# Mutating a nanobody against a bacterial toxin

The target was a bacterial toxin, with the sequence: MARFEYNSEKSKTNKERHGIDFDEARELWEGTHVIIPAKNVLGENRYAILGLVRKRVHMAIYTERGAGIRIISCHKADKRWVNLYEKSIKG

The starting nanobody, numbered sequentially along its chain, was: QVQLQESGGGLVQPGGSLRLSCAASGLIRANDALSWYRQAPGKERELVATTFEIDGFIQYADSVKGRFTISRDNAKNTVSLQMNSLKPEDTAVYYCNLFDLLSSDNEQYWGQGTQVTVSS

The predicted pose of the binder on its target:
Amino acid sequence: MARFEYNSEKSKTNKERHGIDFDEARELWEGTHVIIPAKNVLGENRYAILGLVRKRVHMAIYTERGAGIRIISCHKADKRWVNLYEKSIKG
Amino acid sequence: QVQLQESGGGLVQPGGSLRLSCAASGLIRANDALSWYRQAPGKERELVATTFEIDGFIQYADSVKGRFTISRDNAKNTVSLQMNSLKPEDTAVYYCNLFDLLSSDNEQYWGQGTQVTVSS
Repeated sequence: MARFEYNSEKSKTNKERHGIDFDEARELWEGTHVIIPAKNVLGENRYAILGLVRKRVHMAIYTERGAGIRIISCHKADKRWVNLYEKSIKG
Repeated sequence: QVQLQESGGGLVQPGGSLRLSCAASGLIRANDALSWYRQAPGKERELVATTFEIDGFIQYADSVKGRFTISRDNAKNTVSLQMNSLKPEDTAVYYCNLFDLLSSDNEQYWGQGTQVTVSS
């Protein structure tokens, strides 16, 4: 099981802005998902994950910390990212 | 921050062609999604085309497939939309969009738009 961490103030702000907190965002890693790795940002690699929360495609931004996952943001995916997710899970 | 500037719009007859260009003032990364949207009077803004280089993903709205081609030139920090076989229904303001995939809150940047008018 992946270990999750996050800034609690950012999780609260994310809930206010996007209707989802980072506890709920963990669901993205539990189902069928797509991970998009990124180039180094501020000395750390960041990743985007596309997956389902409450049957709707969401995107989260995260970084790896040791064996854990640090969630930075999460929101509903727009149409272009929904389409990428659907293409990717079909193989 | 990234600033986007569209060019290439204008008045054209049905069946004609136009090439739109979008220049970015900042660095375009391979992870960024580059898109064209359009908005006709009284309608919602709609996605026309998008390109995402990491996966080679290119998407077109059904109404423009086979007629429009999106391309990007990372060395010149530009994205272009070649529009062929233009129809009156393509009349709209066209907007360039950059989606910064891995910013902390997935920031997006929009240009001011360029008018395309297809009329006899």

All structures and outcomes here are computed predictions, and none was measured in a laboratory.

## Round 1: A33L

The binder's A33, in CDR1, rested against the target's W81. Next to the starting design, the A33L variant was predicted to bind better, and it became the parent, the design on which further mutations were made.

Leucine kept W81 and also reached the target's R80, although the binder's L102 lost contact with target residues Y47 and A48. The longer nonpolar side chain probably filled space that alanine had left empty.

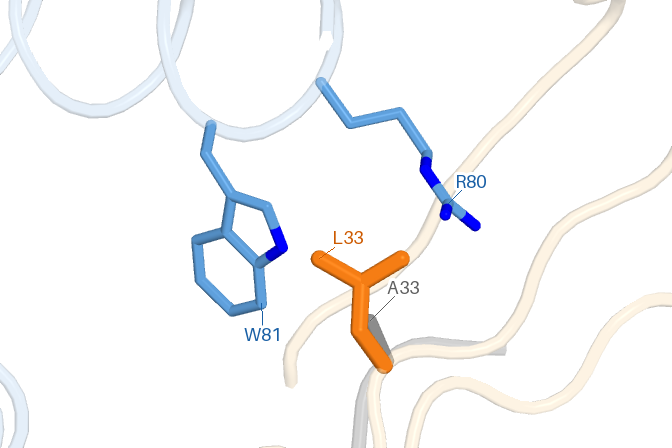
A33L beside target residues R80 and W81, with the old side chain gray, the new one orange and the target's residues blue. The close-ups each come from a single predicted structure, whose polar contacts are dashed; the text follows the consensus of the predictions, so the two can differ.

## Round 2: L33A+F99K

The binder's L33 lay against the target's R80 and W81, and F99, in CDR3, against its M59 and W81. If tested, L33A+F99K would be expected to fall far behind the parent.

No reliable binding pose emerged. Since the starting design had docked with A33, lysine was the likely cause, bringing a positive charge into a nonpolar site near the target's R80.

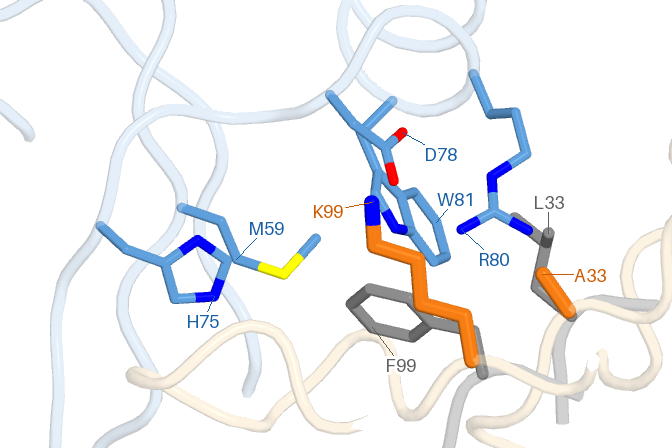
L33A+F99K laid onto the parent's pose, with target residues M59, H75, D78, R80 and W81.

## Round 3: F99Y+S104P

Besides the binder's F99, this round changed S104 in CDR3, which hydrogen-bonded to the target's R46 and, through its backbone, to S73. F99Y+S104P loosened the predicted grip.

Y99 retained only the target's W81, and P104 merely grazed R46. The binder's D100 gained a salt bridge to the target's K39, but D105 lost its own to R17. Proline cannot donate hydrogen bonds and may have reshaped the loop, though tyrosine's added hydroxyl could also have been responsible.

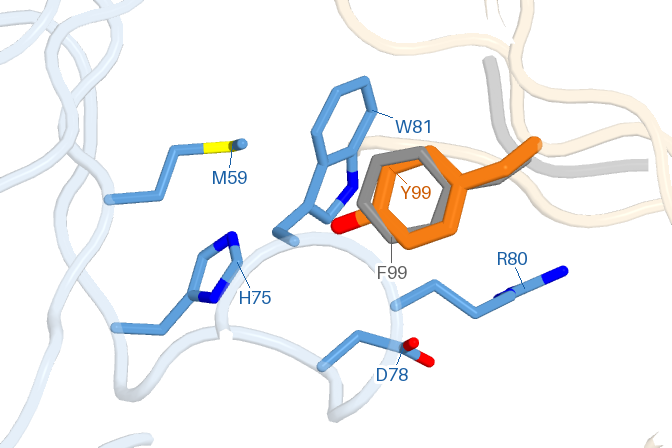
F99Y with target residues M59, H75, D78, R80 and W81.

## Round 4: S35W+N106V

The binder's S35, in CDR1, hydrogen-bonded to the target's R80. N106, in CDR3, touched the target's I61 and hydrogen-bonded to H75. In the prediction, S35W+N106V appeared to impair binding severely.

The variant had no dependable pose. Tryptophan may have crowded R80, and valine has no polar group to offer H75, but the two effects could not be separated.

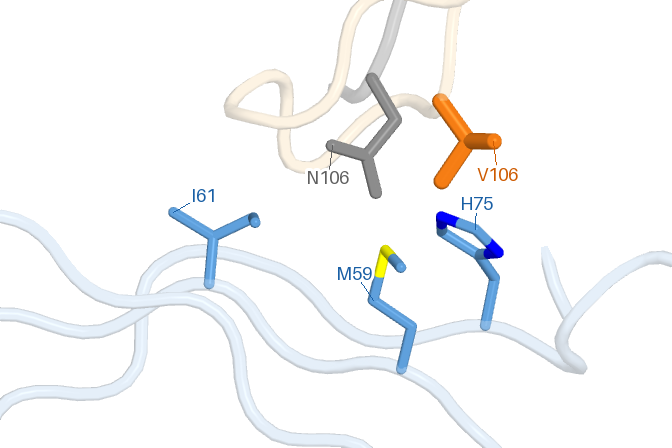
N106V placed on the parent's pose, near target residues M59, I61 and H75.

## Round 5: I54V+L101F

The binder's I54, in CDR2, contacted the target's P37, while L101, in CDR3, nestled among its I36, A48, M59 and W81. When I54V+L101F was introduced, predicted affinity fell sharply.

V54 scarcely reached P37, and F101 lost I36. The binder's F99 also left the target's M59, and S104 lost its backbone bond to S73. The rigid ring may have displaced CDR3, with the shorter valine possibly adding to the cost.

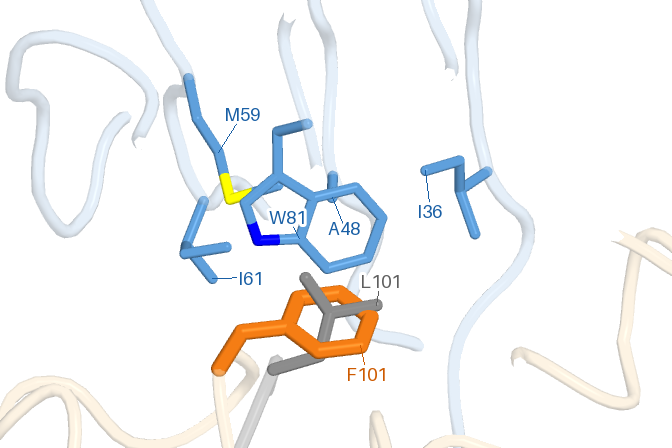
L101F among target residues I36, A48, M59, I61 and W81.

## Round 6: L102F+Q108E

In CDR3, the binder's L102 touched the target's A38 and K39 and made a backbone hydrogen bond to R46. Q108 hydrogen-bonded to the target's R80. With L102F+Q108E, binding was expected to drop far below the parent's.

No convincing pose was found. Either the added bulk or the new charge could have disturbed the interface.

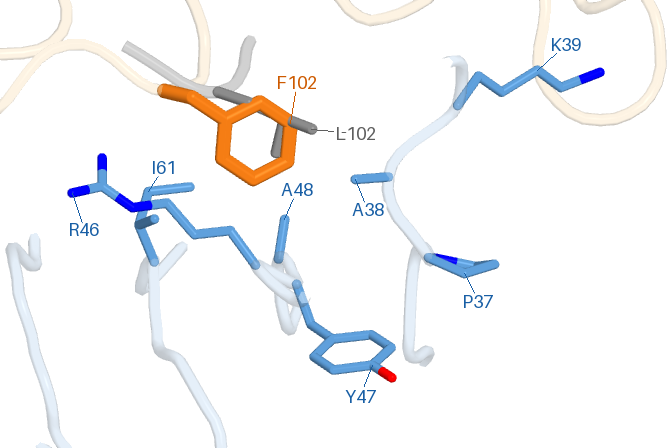
L102F with target residues P37, A38, K39, R46, Y47, A48 and I61.

## Round 7: S35D+N97W

The binder's S35 and its CDR3 residue N97 both hydrogen-bonded to the target's R80. Next to the parent, S35D+N97W was predicted to bind far worse.

The complex could not be modelled with confidence. Replacing these small, neutral partners with an acid and a large ring probably disrupted the site that held the arginine.

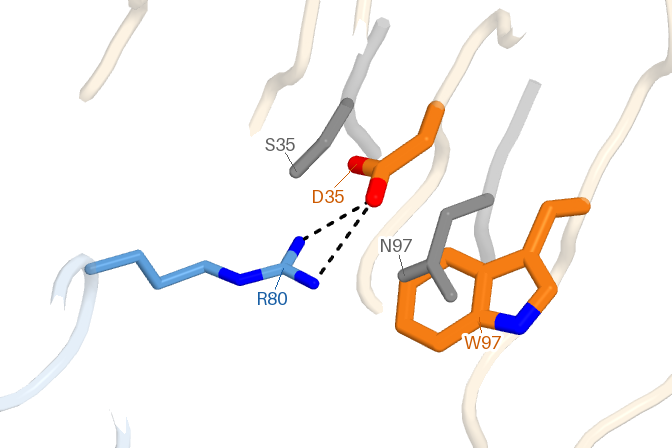
S35D+N97W around the target's R80.

## Round 8: N97E

This round changed only the binder's N97, a hydrogen-bond partner of the target's R80. In a test, N97E would be expected to trail the parent by a wide margin.

Again there was no reliable pose. Glutamate can pair with arginine, but it is longer than asparagine and costly to remove from water. Together with the tryptophan variant, this suggested a site with little spare room.

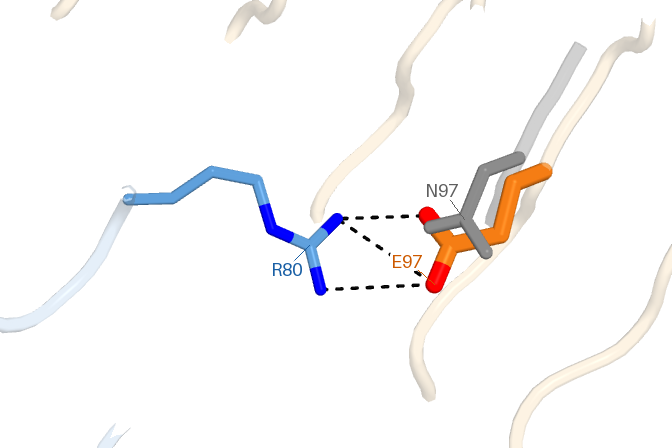
N97E beside the target's R80.

## Round 9: Q108E

The binder's Q108 offered the target's R80 a neutral hydrogen bond. Q108E, now made alone, greatly weakened the modelled grip.

E108 did form a salt bridge with R80, but it also sat close to the target's negatively charged D78, and the binder's N106 lost contact with I61. Repulsion probably outweighed the new attraction, showing why a charge must suit all its neighbours. This mutation may likewise have contributed to the result of round 6.

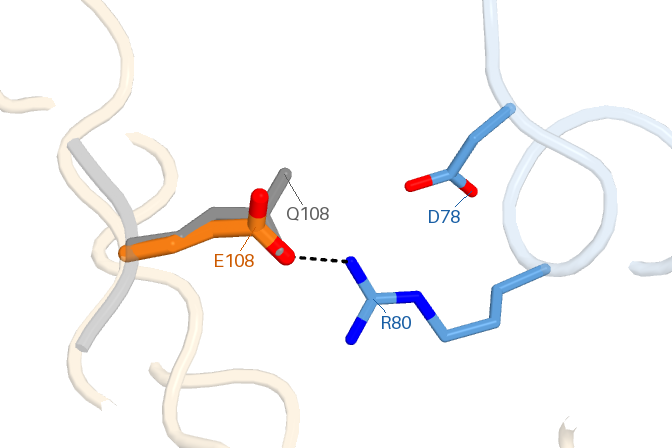
Q108E with target residues D78 and R80.

## Round 10: L101T+N106T

The binder's L101 contacted the target's I36, A48, M59 and W81, and N106 its I61 and H75. L101T+N106T appeared to harm predicted binding considerably.

T101 kept only I36 and W81, while T106 just brushed H75 and made no hydrogen bond. The binder's L102 regained the target's Y47 and A48, evidently without compensating. Threonine probably lacked the reach needed at one or both positions.

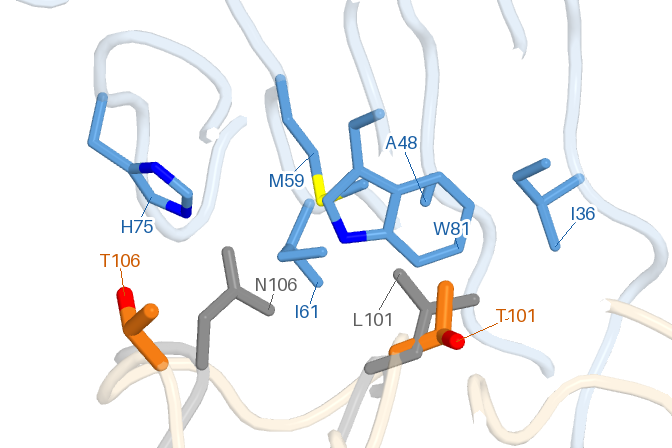
L101T+N106T with target residues I36, A48, M59, I61, H75 and W81.

## Round 11: S103L

The binder's S103, in CDR3, made only glancing contact with the target's R46 and I61. When leucine took its place, computed affinity dropped steeply.

L103 only skimmed I61, and the neighbouring L102 lost the target's A38. These small changes did not explain so large a loss, although a poorly buried leucine might have altered the loop's shape.

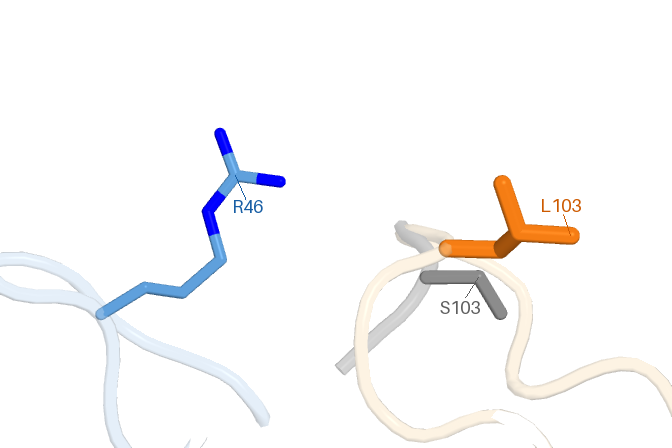
S103L near the target's R46.

## Round 12: L33F

The binder's L33 sat against the target's R80 and W81. With L33F, binding was expected to decrease markedly relative to the parent.

No trustworthy pose remained. Phenylalanine preserved the nonpolar character, so its broad, rigid ring was probably too large for the space that leucine filled.

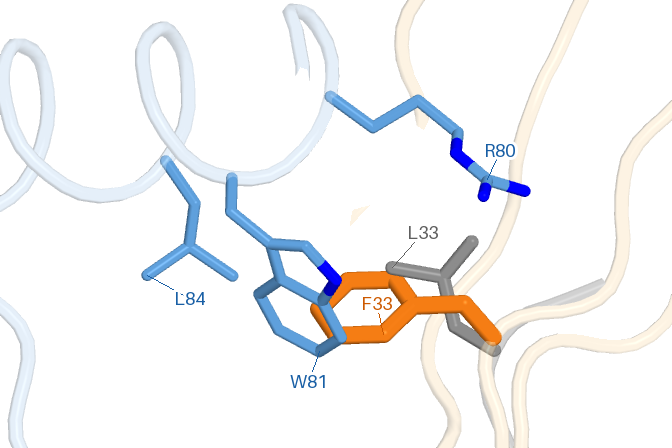
L33F laid onto the parent's pose, with target residues R80, W81 and L84.

## Round 13: Q59R+L102F

The binder's Q59, in CDR2, lay against the target's N83 and hydrogen-bonded to it, while L102 contacted A38, K39 and R46. Compared with the parent, Q59R+L102F was predicted to bind much more weakly.

The variant found no credible pose. Arginine may have been repelled by a target helix bearing R80 and K87. L102F had now appeared in two variants without a pose, which made it suspect, but it was never tried alone.

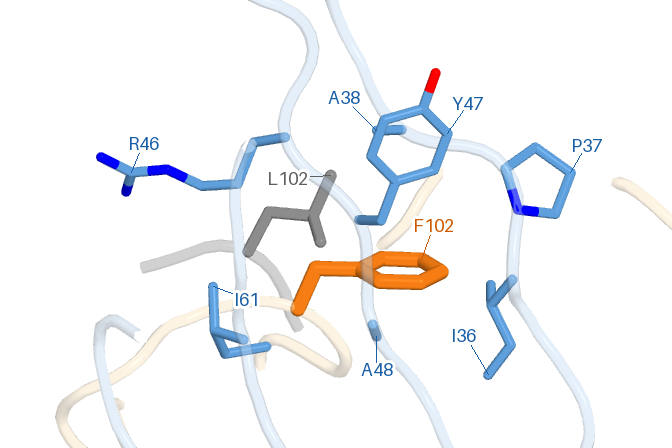
L102F superimposed on the parent's pose, with target residues I36, P37, A38, R46, Y47, A48 and I61.

## Round 14: F99L+S103D

The binder's F99 leaned on the target's M59 and W81, and S103 lightly touched its R46 and I61. If tested, F99L+S103D would be expected to come out ahead, and it became the new parent.

L99 gave up M59 but packed against the target's D78, R80 and W81, while D103 only grazed H75. In CDR1, the binder's A30 met the target's K39, N31 touched A38 and hydrogen-bonded to the K39 backbone, and R29 no longer sat close to the like charge of K39. L102 and S104 lost their backbone bonds to the target's R46 and S73. The binder had apparently settled into a different fit, for which neither mutation could be credited alone.

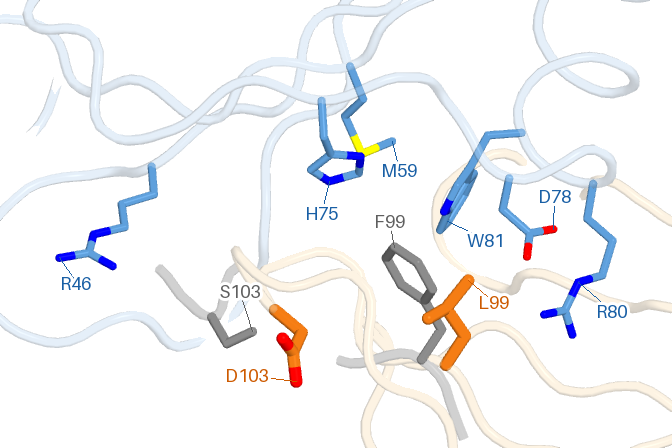
F99L+S103D with target residues R46, M59, H75, D78, R80 and W81.

## Round 15: L33D

In the new parent, the binder's L33 still contacted the target's R80 and W81. L33D drastically loosened the predicted hold on the target.

No pose could be assigned with confidence. Despite the nearby arginine, aspartate probably suffered from burial against the tryptophan ring, where alanine and leucine had both been accommodated.

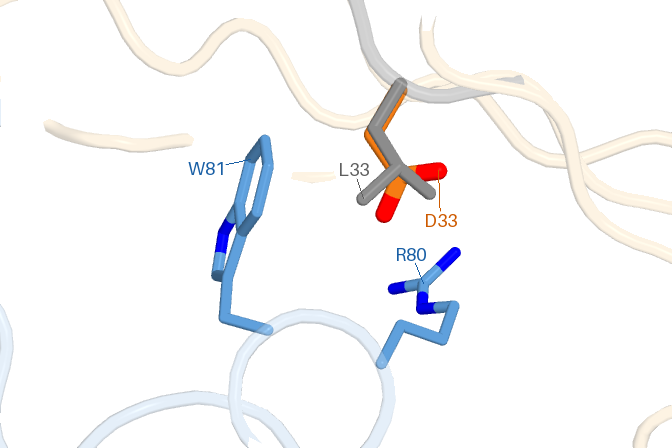
L33D placed on the parent's pose, beside target residues R80 and W81.

## Round 16: L99P

The binder's L99 packed against the target's D78, R80 and W81. L99P appeared to do serious damage to predicted binding.

Proline reached only W81. CDR1 also rearranged: the binder's A30 and N31 gave up their recently gained contacts, while R29 and N31 hydrogen-bonded to the target's backbone at A38 and P37, respectively. Proline's short ring probably underfilled the site and constrained CDR3.

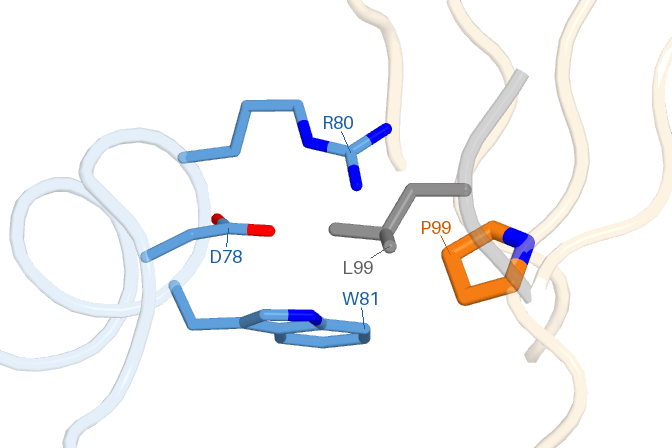
L99P with target residues D78, R80 and W81.

## The final design

The best design came from round 14 and carried A33L+F99L+S103D. It was predicted to bind far better than the starting nanobody, with moderate confidence in the modelled interface.

Its sequence was: QVQLQESGGGLVQPGGSLRLSCAASGLIRANDLLSWYRQAPGKERELVATTFEIDGFIQYADSVKGRFTISRDNAKNTVSLQMNSLKPEDTAVYYCNLLDLLDSDNEQYWGQGTQVTVSS

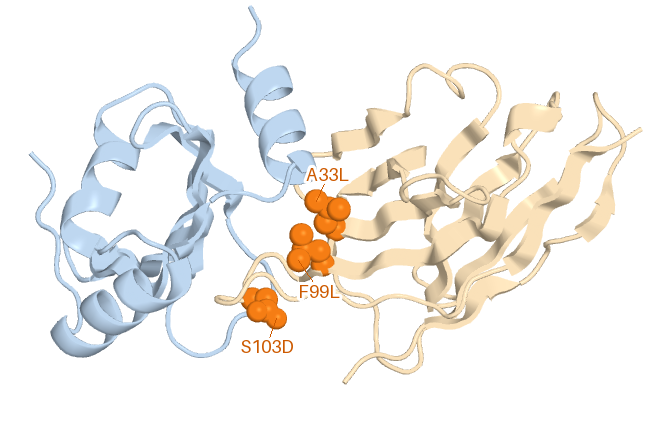
The final complex, with the target pale blue, the binder pale orange and the side chains that differ from the start as orange spheres.

## What the target wants from a binder

The predictions favored a binder built around the target's R80 and W81. R80 was held by neutral hydrogen-bonding side chains at binder positions S35, Y37, N97 and Q108. W81 and its nonpolar surroundings were covered by L33, F52, L99 and L101, with leucine appearing to be a well-suited size at 33, 99 and 101.

Around this core, the binder's F57 and Q59 met the target's helix at N83, N31 bonded to the K39 backbone, L102 touched A38 and I61, D105 paired with R17, and N106 lay against H75. Position 103 did best with serine or aspartate.

The predictions argued against acids at binder positions 33, 97 and 108, even with R80 close by. They also disfavored phenylalanine at 33, lysine or proline at 99, and leucine at 103. Larger rings at 35, 97, 99, 101 and 102, proline at 104, and threonine at 101 or 106 call for caution, although each was tried only alongside another mutation.